Mutational analysis of a minibinder against a clostridial HRDC domain-containing protein

The target was an HRDC domain-containing protein from an unclassified Clostridium, or possibly one domain of it: MIKNNPKSKEELLNIKGIGKVKVDKYGDEILEAISRNDPKEKLHLALKEYRYNKSKAEEIQAYMVFTNDVLNQIVEKCPKNQDELIIIKGLGKVKIDKYGNDILEIVKRYNEI

The starting design was a helical minibinder of 67 residues: SEEEEIEELQNELVDILLDNGYSERKIRRIMERVFGSRSSRRALKRYMRKYRGDSRRAIRAFLRELQ

Structure prediction before any mutation:
């Protein structure tokens, strides 16, 4: 499994057979295609969409559901249960009670390991 | 969309404020001040463009001017 897909034009240049001209012409399209198939990027997008939908339903701002830092920790750690959610800094008891089961279900959907 | 851009700007600002030790209460006041004013929001965007690739520097500079 590819652990870290390229996420920038600079990282694309590290790929053998891809030169600056191709990156300048096609880089954004290449990066988008890679992102569409990356399980961690899919998880990140799914959590962003979940947060957005919850923020609209509760009439609060997205960061009030959970911050980007919390979101990034969820993607990085892929918590599988309540005990692993508790370890995430910035995700307190109130938020775990409100969103925790949904977060775990989303992680399970996109976590192949 | 403009709503998505505002959301992303809010999320980035909150993370930087937390990283710099701002309390939740102070962050709420800053967010209300910045995003309750279109001119403040546009000023933040200008700082973000000025310091491309260094959002921490841009936000620190912006917050100094906001004071």
């Amino acid at each position: 499994m590819i652990k870290n897909n390229p996420k920038s034009k600079e990282e694309l240049l590290n790929i053998k057979g891809i030169g600056k001209v191709k990156v300048d012409k096609y880089g954004d399209e290449i990066l988008e295609a890679i992102s569409r198939n990356d399980p961690k990027e899919k998880l990140h997008l799914a959590l962003k969409e979940y947060r957005y939908n919850k923020s609209k339903a509760e009439e609060i701002q997205a960061y009030m559901v959970f911050t980007n830092d919390v979101l990034n920790q969820i993607v990085e750690k892929c918590p599988k249960n309540q005990d692993e959610l508790i370890i995430i800094k910035g995700l307190g008891k109130v938020k775990i009670d409100k969103y925790g089961n949904d977060i775990l279900e989303i992680v399970k959907r996109y976590n192949e390991i | 969309s403009e709503e998505e851009e505002i959301e992303e700007l809010q999320n980035e600002l909150v993370d930087i404020l937390l990283d710099n030790g701002y309390s939740e209460r102070k962050i709420r006041r800053i967010m209300e001040r910045v995003f309750g004013s279109r001119s403040s929001r546009r000023a933040l965007k200008r700082y973000m463009r000025k310091y491309r690739g260094d959002s921490r520097r841009a936000i620190r500079a912006f917050l100094r001017e906001l004071q």

The site combined helical positions of the target, including Lys56, Ala62, Tyr63, Asn68 and Asp69, with neighbouring loops. Along the binder's first helix, Glu3 formed a salt bridge with target Lys56, Glu7 rested on target Ala62, and Asn11 and Asp15 lay against target Asn68. Binder Gln10 and Val14, with Met31 from the second helix, gathered around target Tyr63.

All structures and outcomes were computed, and none was tested experimentally. Each trial was built from and compared with the incumbent, the best design up to that point. Mutated positions always belong to the binder.

The first trial put leucine in place of Glu3, valine in place of Glu12 and glutamate in place of Asp15, giving a much weaker predicted binder. No reliable pose emerged. Leucine could not keep the salt bridge to target Lys56, and glutamate may have been too long to reproduce the hydrogen bond from Asp15 to the backbone of target Asp69.

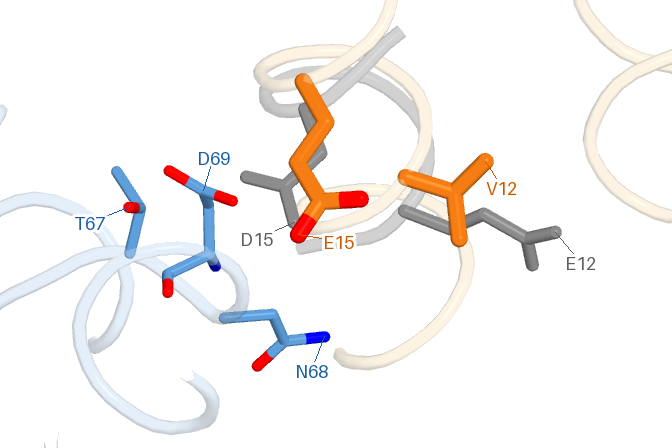
Glutamate in place of Asp15 and valine in place of Glu12, overlaid on the earlier pose, with old side chains gray, new ones orange and target Thr67, Asn68 and Asp69 blue. Only one of the repeated predictions is pictured each time, with dashes for its possible hydrogen bonds; the description keeps to bonds found in a majority of the models.

With valine in place of Glu12 and glutamine in place of Leu18, predicted association was strongly disfavored. The variant could not be placed confidently. Glu12 had only grazed target Asn68, and Leu18 target Thr67, so the contacts did not explain a loss this large.

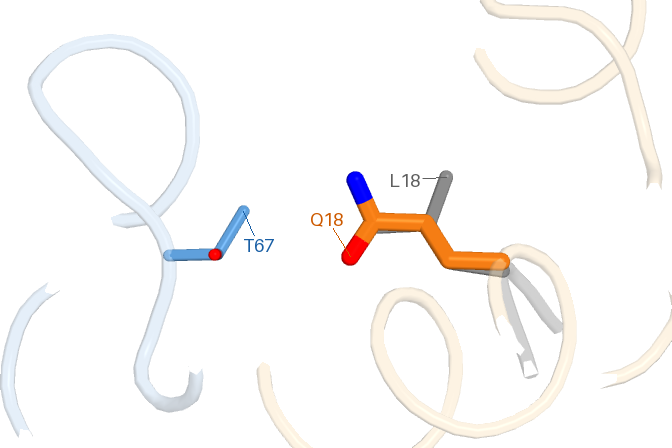
Glutamine in place of Leu18, beside target Thr67.

Leucine in place of Asn11 was modelled next and appeared to improve binding. Asparagine had hydrogen-bonded to the backbone of target Tyr63. Leucine gave up that bond but nestled against target Arg51, Ala62, Tyr63 and Asn68, suggesting that nonpolar packing was worth more here than a polar bond made in competition with water. This variant became the incumbent.

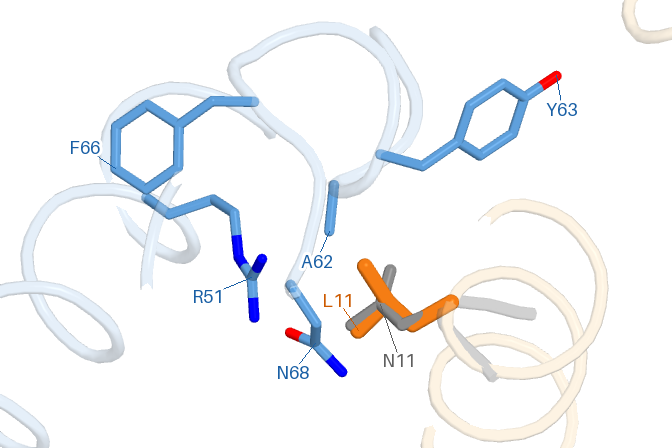
Leucine in place of Asn11, among target Arg51, Ala62, Tyr63, Phe66 and Asn68.

Given leucine in place of Asn20 and arginine in place of Glu32, the complex was expected to form more readily. Neither position touched the target consistently, before or after, so the contacts offered no explanation. Leucine suits a helix better than asparagine and may have steadied the fold. Both mutations were kept.

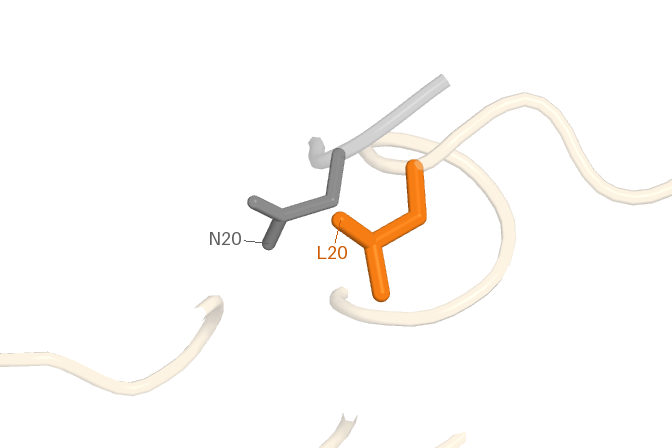
Leucine in place of Asn20, with no target residue near enough to draw.

The variant with phenylalanine in place of Glu7, lysine in place of Gln10 and histidine in place of Leu11 showed greatly reduced predicted binding. Its placement was uncertain. The replaced residues had together covered target Arg51, Ala62, Tyr63 and Asn68, and a polar ring was plausibly a poor substitute for leucine, although the three effects were inseparable.

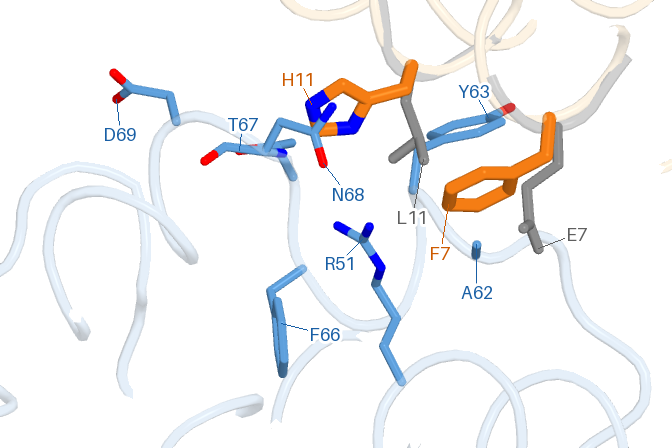
Histidine in place of Leu11 and phenylalanine in place of Glu7, overlaid on the earlier pose near target Arg51, Ala62, Tyr63 and Asn68.

Tyrosine in place of Leu11, threonine in place of Asp15 and serine in place of Leu18 produced a far weaker modelled binder. It had no dependable pose. Tyrosine may have crowded the space beside target Tyr63, and threonine may have missed the hydrogen bonds that Asp15 then made to target Thr67 and the backbone of target Asp69.

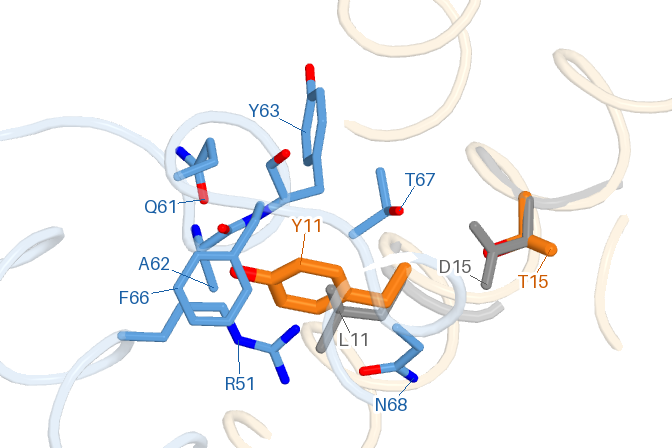
Tyrosine in place of Leu11 and threonine in place of Asp15, overlaid on the earlier pose near target Arg51, Tyr63, Thr67 and Asn68.

For the binder carrying alanine in place of Leu11, computed association was heavily disfavored. This mutation alone left the binding geometry unresolved. Alanine favors helices, so the likelier cause was that a methyl group could not span target Arg51, Tyr63 and Asn68 as leucine had.

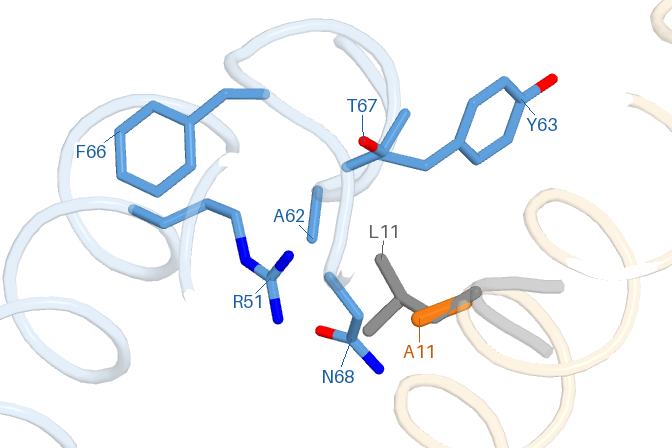
Alanine in place of Leu11, facing target Arg51, Ala62, Tyr63 and Asn68.

In silico, methionine in place of Glu3, aspartate in place of Glu7 and lysine in place of Gln10 looked like a large setback for binding. The pose shifted, the salt bridge to target Lys56 disappeared, and the shorter Asp7 left target Ala62, merely brushing target Lys56 and Gln61. Lys10 stayed against target Tyr63 and hydrogen-bonded to target Gln61, apparently without compensating.

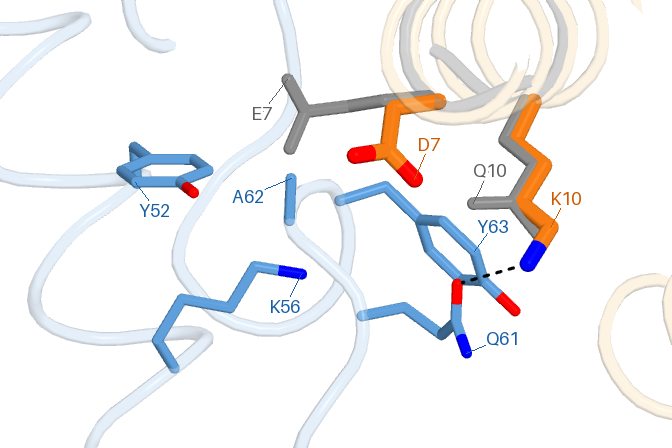
Lysine in place of Gln10 and aspartate in place of Glu7, near target Lys56, Gln61, Ala62 and Tyr63.

With tyrosine in place of Leu18, valine in place of Ile27 and valine in place of Ile59, the complex was predicted to assemble more readily. Tyr18 only skimmed target Thr67, as leucine had, while positions 27 and 59, in the second and fourth helices, still made no lasting target contact. All three mutations were carried forward. In the new incumbent, Glu7 formed a salt bridge with target Lys25, Gln10 hydrogen-bonded to target Gln61 and Val14 reached target Thr67, so the benefit may have been indirect.

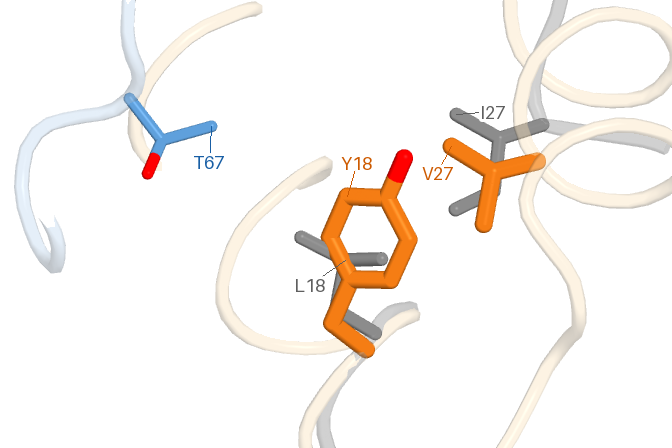
Tyrosine in place of Leu18 and valine in place of Ile27, with target Thr67.

A variant with isoleucine in place of Glu7, serine in place of Val14 and histidine in place of Asp15 showed sharply reduced computed binding. No trustworthy pose was found. The mutations removed the charge paired with target Lys25, the nonpolar group against target Tyr63 and Thr67, and the aspartate bonded to target Asp69, any of which could have mattered.

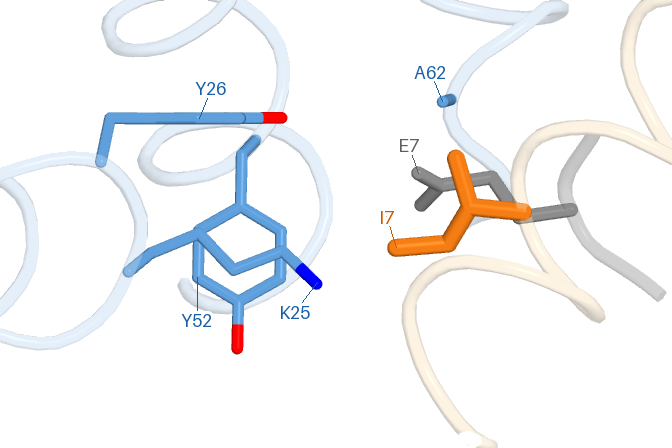
Isoleucine in place of Glu7, near target Lys25, Tyr26, Tyr52 and Ala62.

The next trial, threonine in place of Glu3 and tyrosine in place of Glu7, yielded a weaker predicted binder. The salt bridges to target Lys56 and Lys25 were lost, the binder moved, and Gln10 left target Tyr63. Tyr7 lay against target Tyr52 and Ala62, and Leu11 also reached that alanine, but this packing seemingly fell short of replacing the lost interactions.

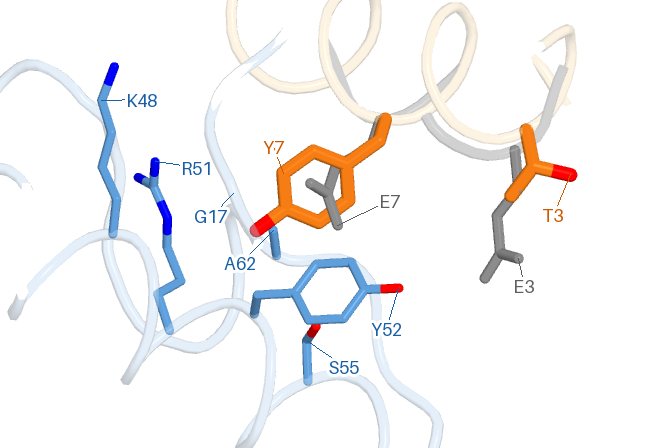
Tyrosine in place of Glu7 and threonine in place of Glu3, with the old binder overlaid on the new pose near target Arg51, Tyr52 and Ala62.

With leucine in place of Glu4 and glycine in place of Val14, modelled association was much less favorable. Position 4 exchanged its contact with target Lys25 for a glancing one with target Tyr52. Gly14 lost the hold on target Tyr63 and Thr67, and Gln10 also left that tyrosine. New contacts from Leu11 to target Ala62 and from Asp15 to target Asn68 did not appear to compensate, and glycine may have loosened the helix.

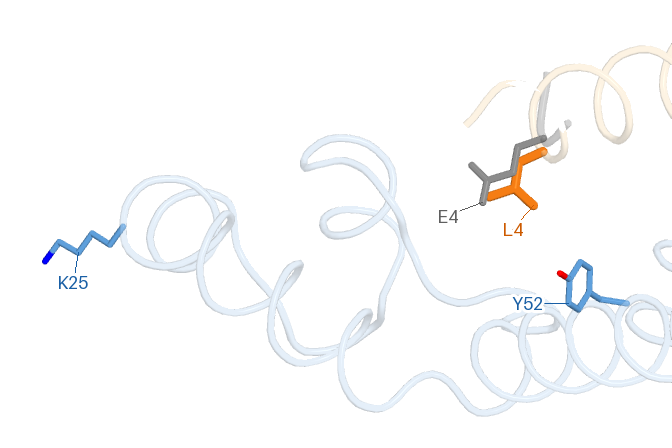
Leucine in place of Glu4, near target Lys25 and Tyr52.

Evaluated computationally, glutamine in place of Glu4, leucine in place of Glu7 and asparagine in place of Asp15 appeared to worsen binding greatly. The pose was indeterminate. Both glutamates had engaged target Lys25, and the aspartate the backbone of target Asp69. Two of the mutations nearly preserved shape, which suggested a role for charge without isolating it.

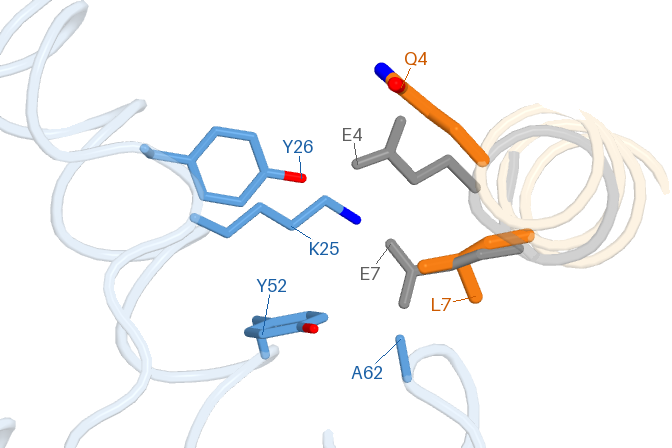
Leucine in place of Glu7 and glutamine in place of Glu4, overlaid on the earlier pose near target Lys25, Tyr26, Tyr52 and Ala62.

Given arginine in place of Glu3 and glutamate in place of Gln10, the complex was expected to form less readily. The charge reversal ended the pairing with target Lys56. Glu10 kept the hydrogen bond to target Gln61 but lost target Tyr63. Either loss could have outweighed the contact Leu11 gained with target Ala62.

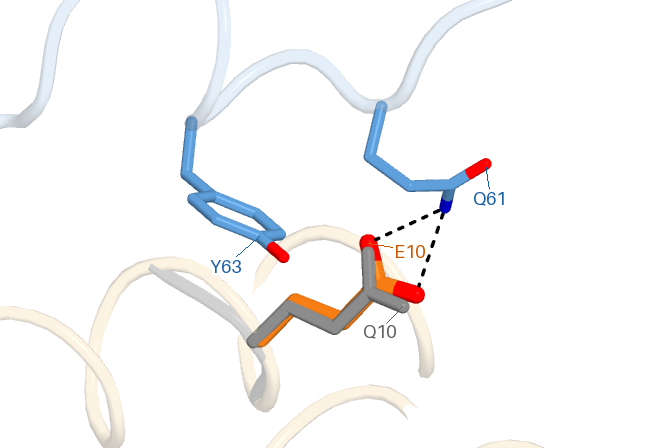
Glutamate in place of Gln10, beside target Gln61 and Tyr63.

The variant with histidine in place of Glu8 and phenylalanine in place of Gln10 showed much poorer predicted binding. It could not be positioned reliably. Glu8 had made no persistent target contact, so suspicion fell mainly on phenylalanine, whose ring could not keep the hydrogen bond to target Gln61.

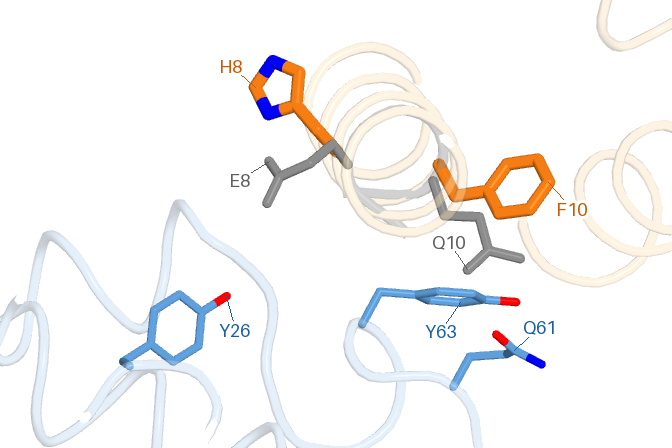
Phenylalanine in place of Gln10 and histidine in place of Glu8, overlaid on the earlier pose near target Tyr26, Gln61 and Tyr63.

Arginine in place of both Glu7 and Gln10, with methionine in place of Arg28, made a far weaker binder by prediction. The pose was again uncertain. Arg7 would presumably repel target Lys25, and Arg10 may have fitted poorly against target Gln61 and Tyr63. Arg28 had no stable target contact to lose.

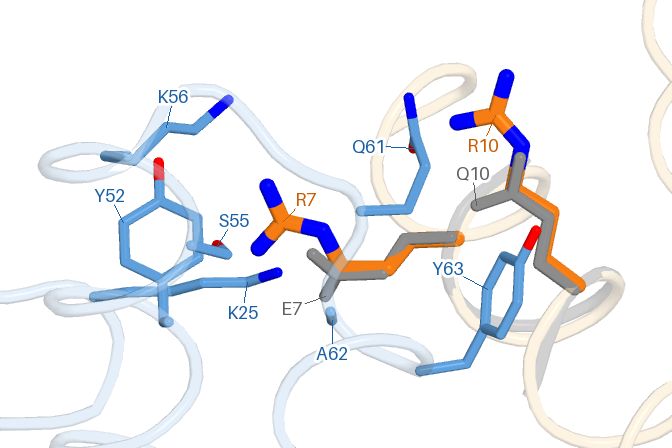
Arginine in place of Glu7 and Gln10, overlaid on the earlier pose near target Lys25, Lys56, Gln61 and Tyr63.

For the binder with leucine in place of both Val14 and Asp15, predicted association was strongly disfavored. No well-defined complex resulted. Leu14 may have been too bulky beside target Tyr63 and Thr67, and the Leu15 side chain could not hydrogen-bond to the backbone of target Asp69.

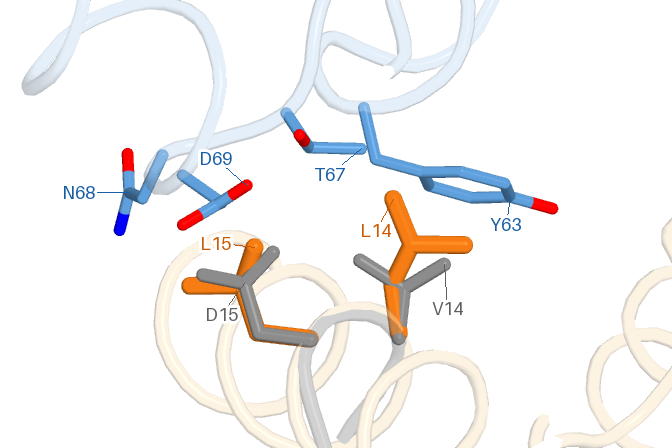
Leucine in place of Asp15 and Val14, overlaid on the earlier pose near target Tyr63, Thr67, Asn68 and Asp69.

The best design overall came from the ninth trial. It carried leucine in place of Asn11 and Asn20, tyrosine in place of Leu18, valine in place of Ile27 and Ile59, and arginine in place of Glu32. Its interface was modelled with confidence, and its predicted binding far exceeded that of the starting design.

Its sequence was: SEEEEIEELQLELVDILYDLGYSERKVRRIMRRVFGSRSSRRALKRYMRKYRGDSRRAVRAFLRELQ

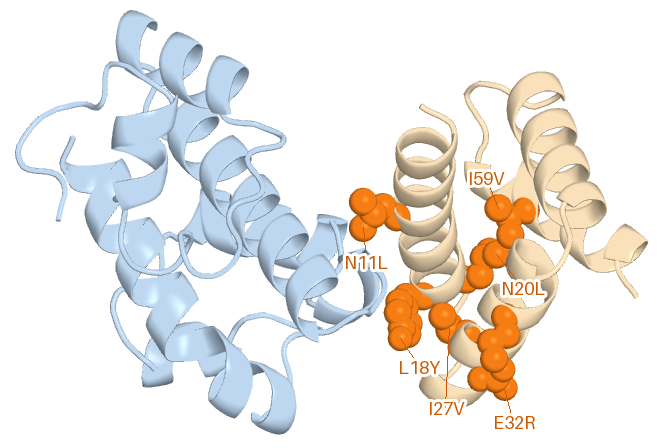
The final complex, with the target pale blue, the binder pale orange and side chains that differ from the start as orange spheres.

Taken together, the predictions favored a first helix with a nonpolar centre and polar flanks. The clearest preference was for leucine at binder position 11, against target Arg51, Tyr63 and Asn68, where it outperformed both asparagine and alanine in single mutations. Target Tyr63 was further enclosed by the binder's compact Val14, by its Met31, which was never varied, and by its Gln10, a neutral amide that also bonded to target Gln61. On the flanks, the favored residues were acidic: Glu3 for target Lys56, Glu4 and Glu7 for target Lys25, and Asp15 for the backbone of target Asp69.

The predictions argued against removing or resizing those acids, charging or enlarging Gln10, resizing Val14, or placing alanine or a ring at position 11, although all but the alanine result rested on combined mutations. Apart from Leu11, the predicted gains came from grouped changes at positions with little or no target contact, leaving the interface side chains in place.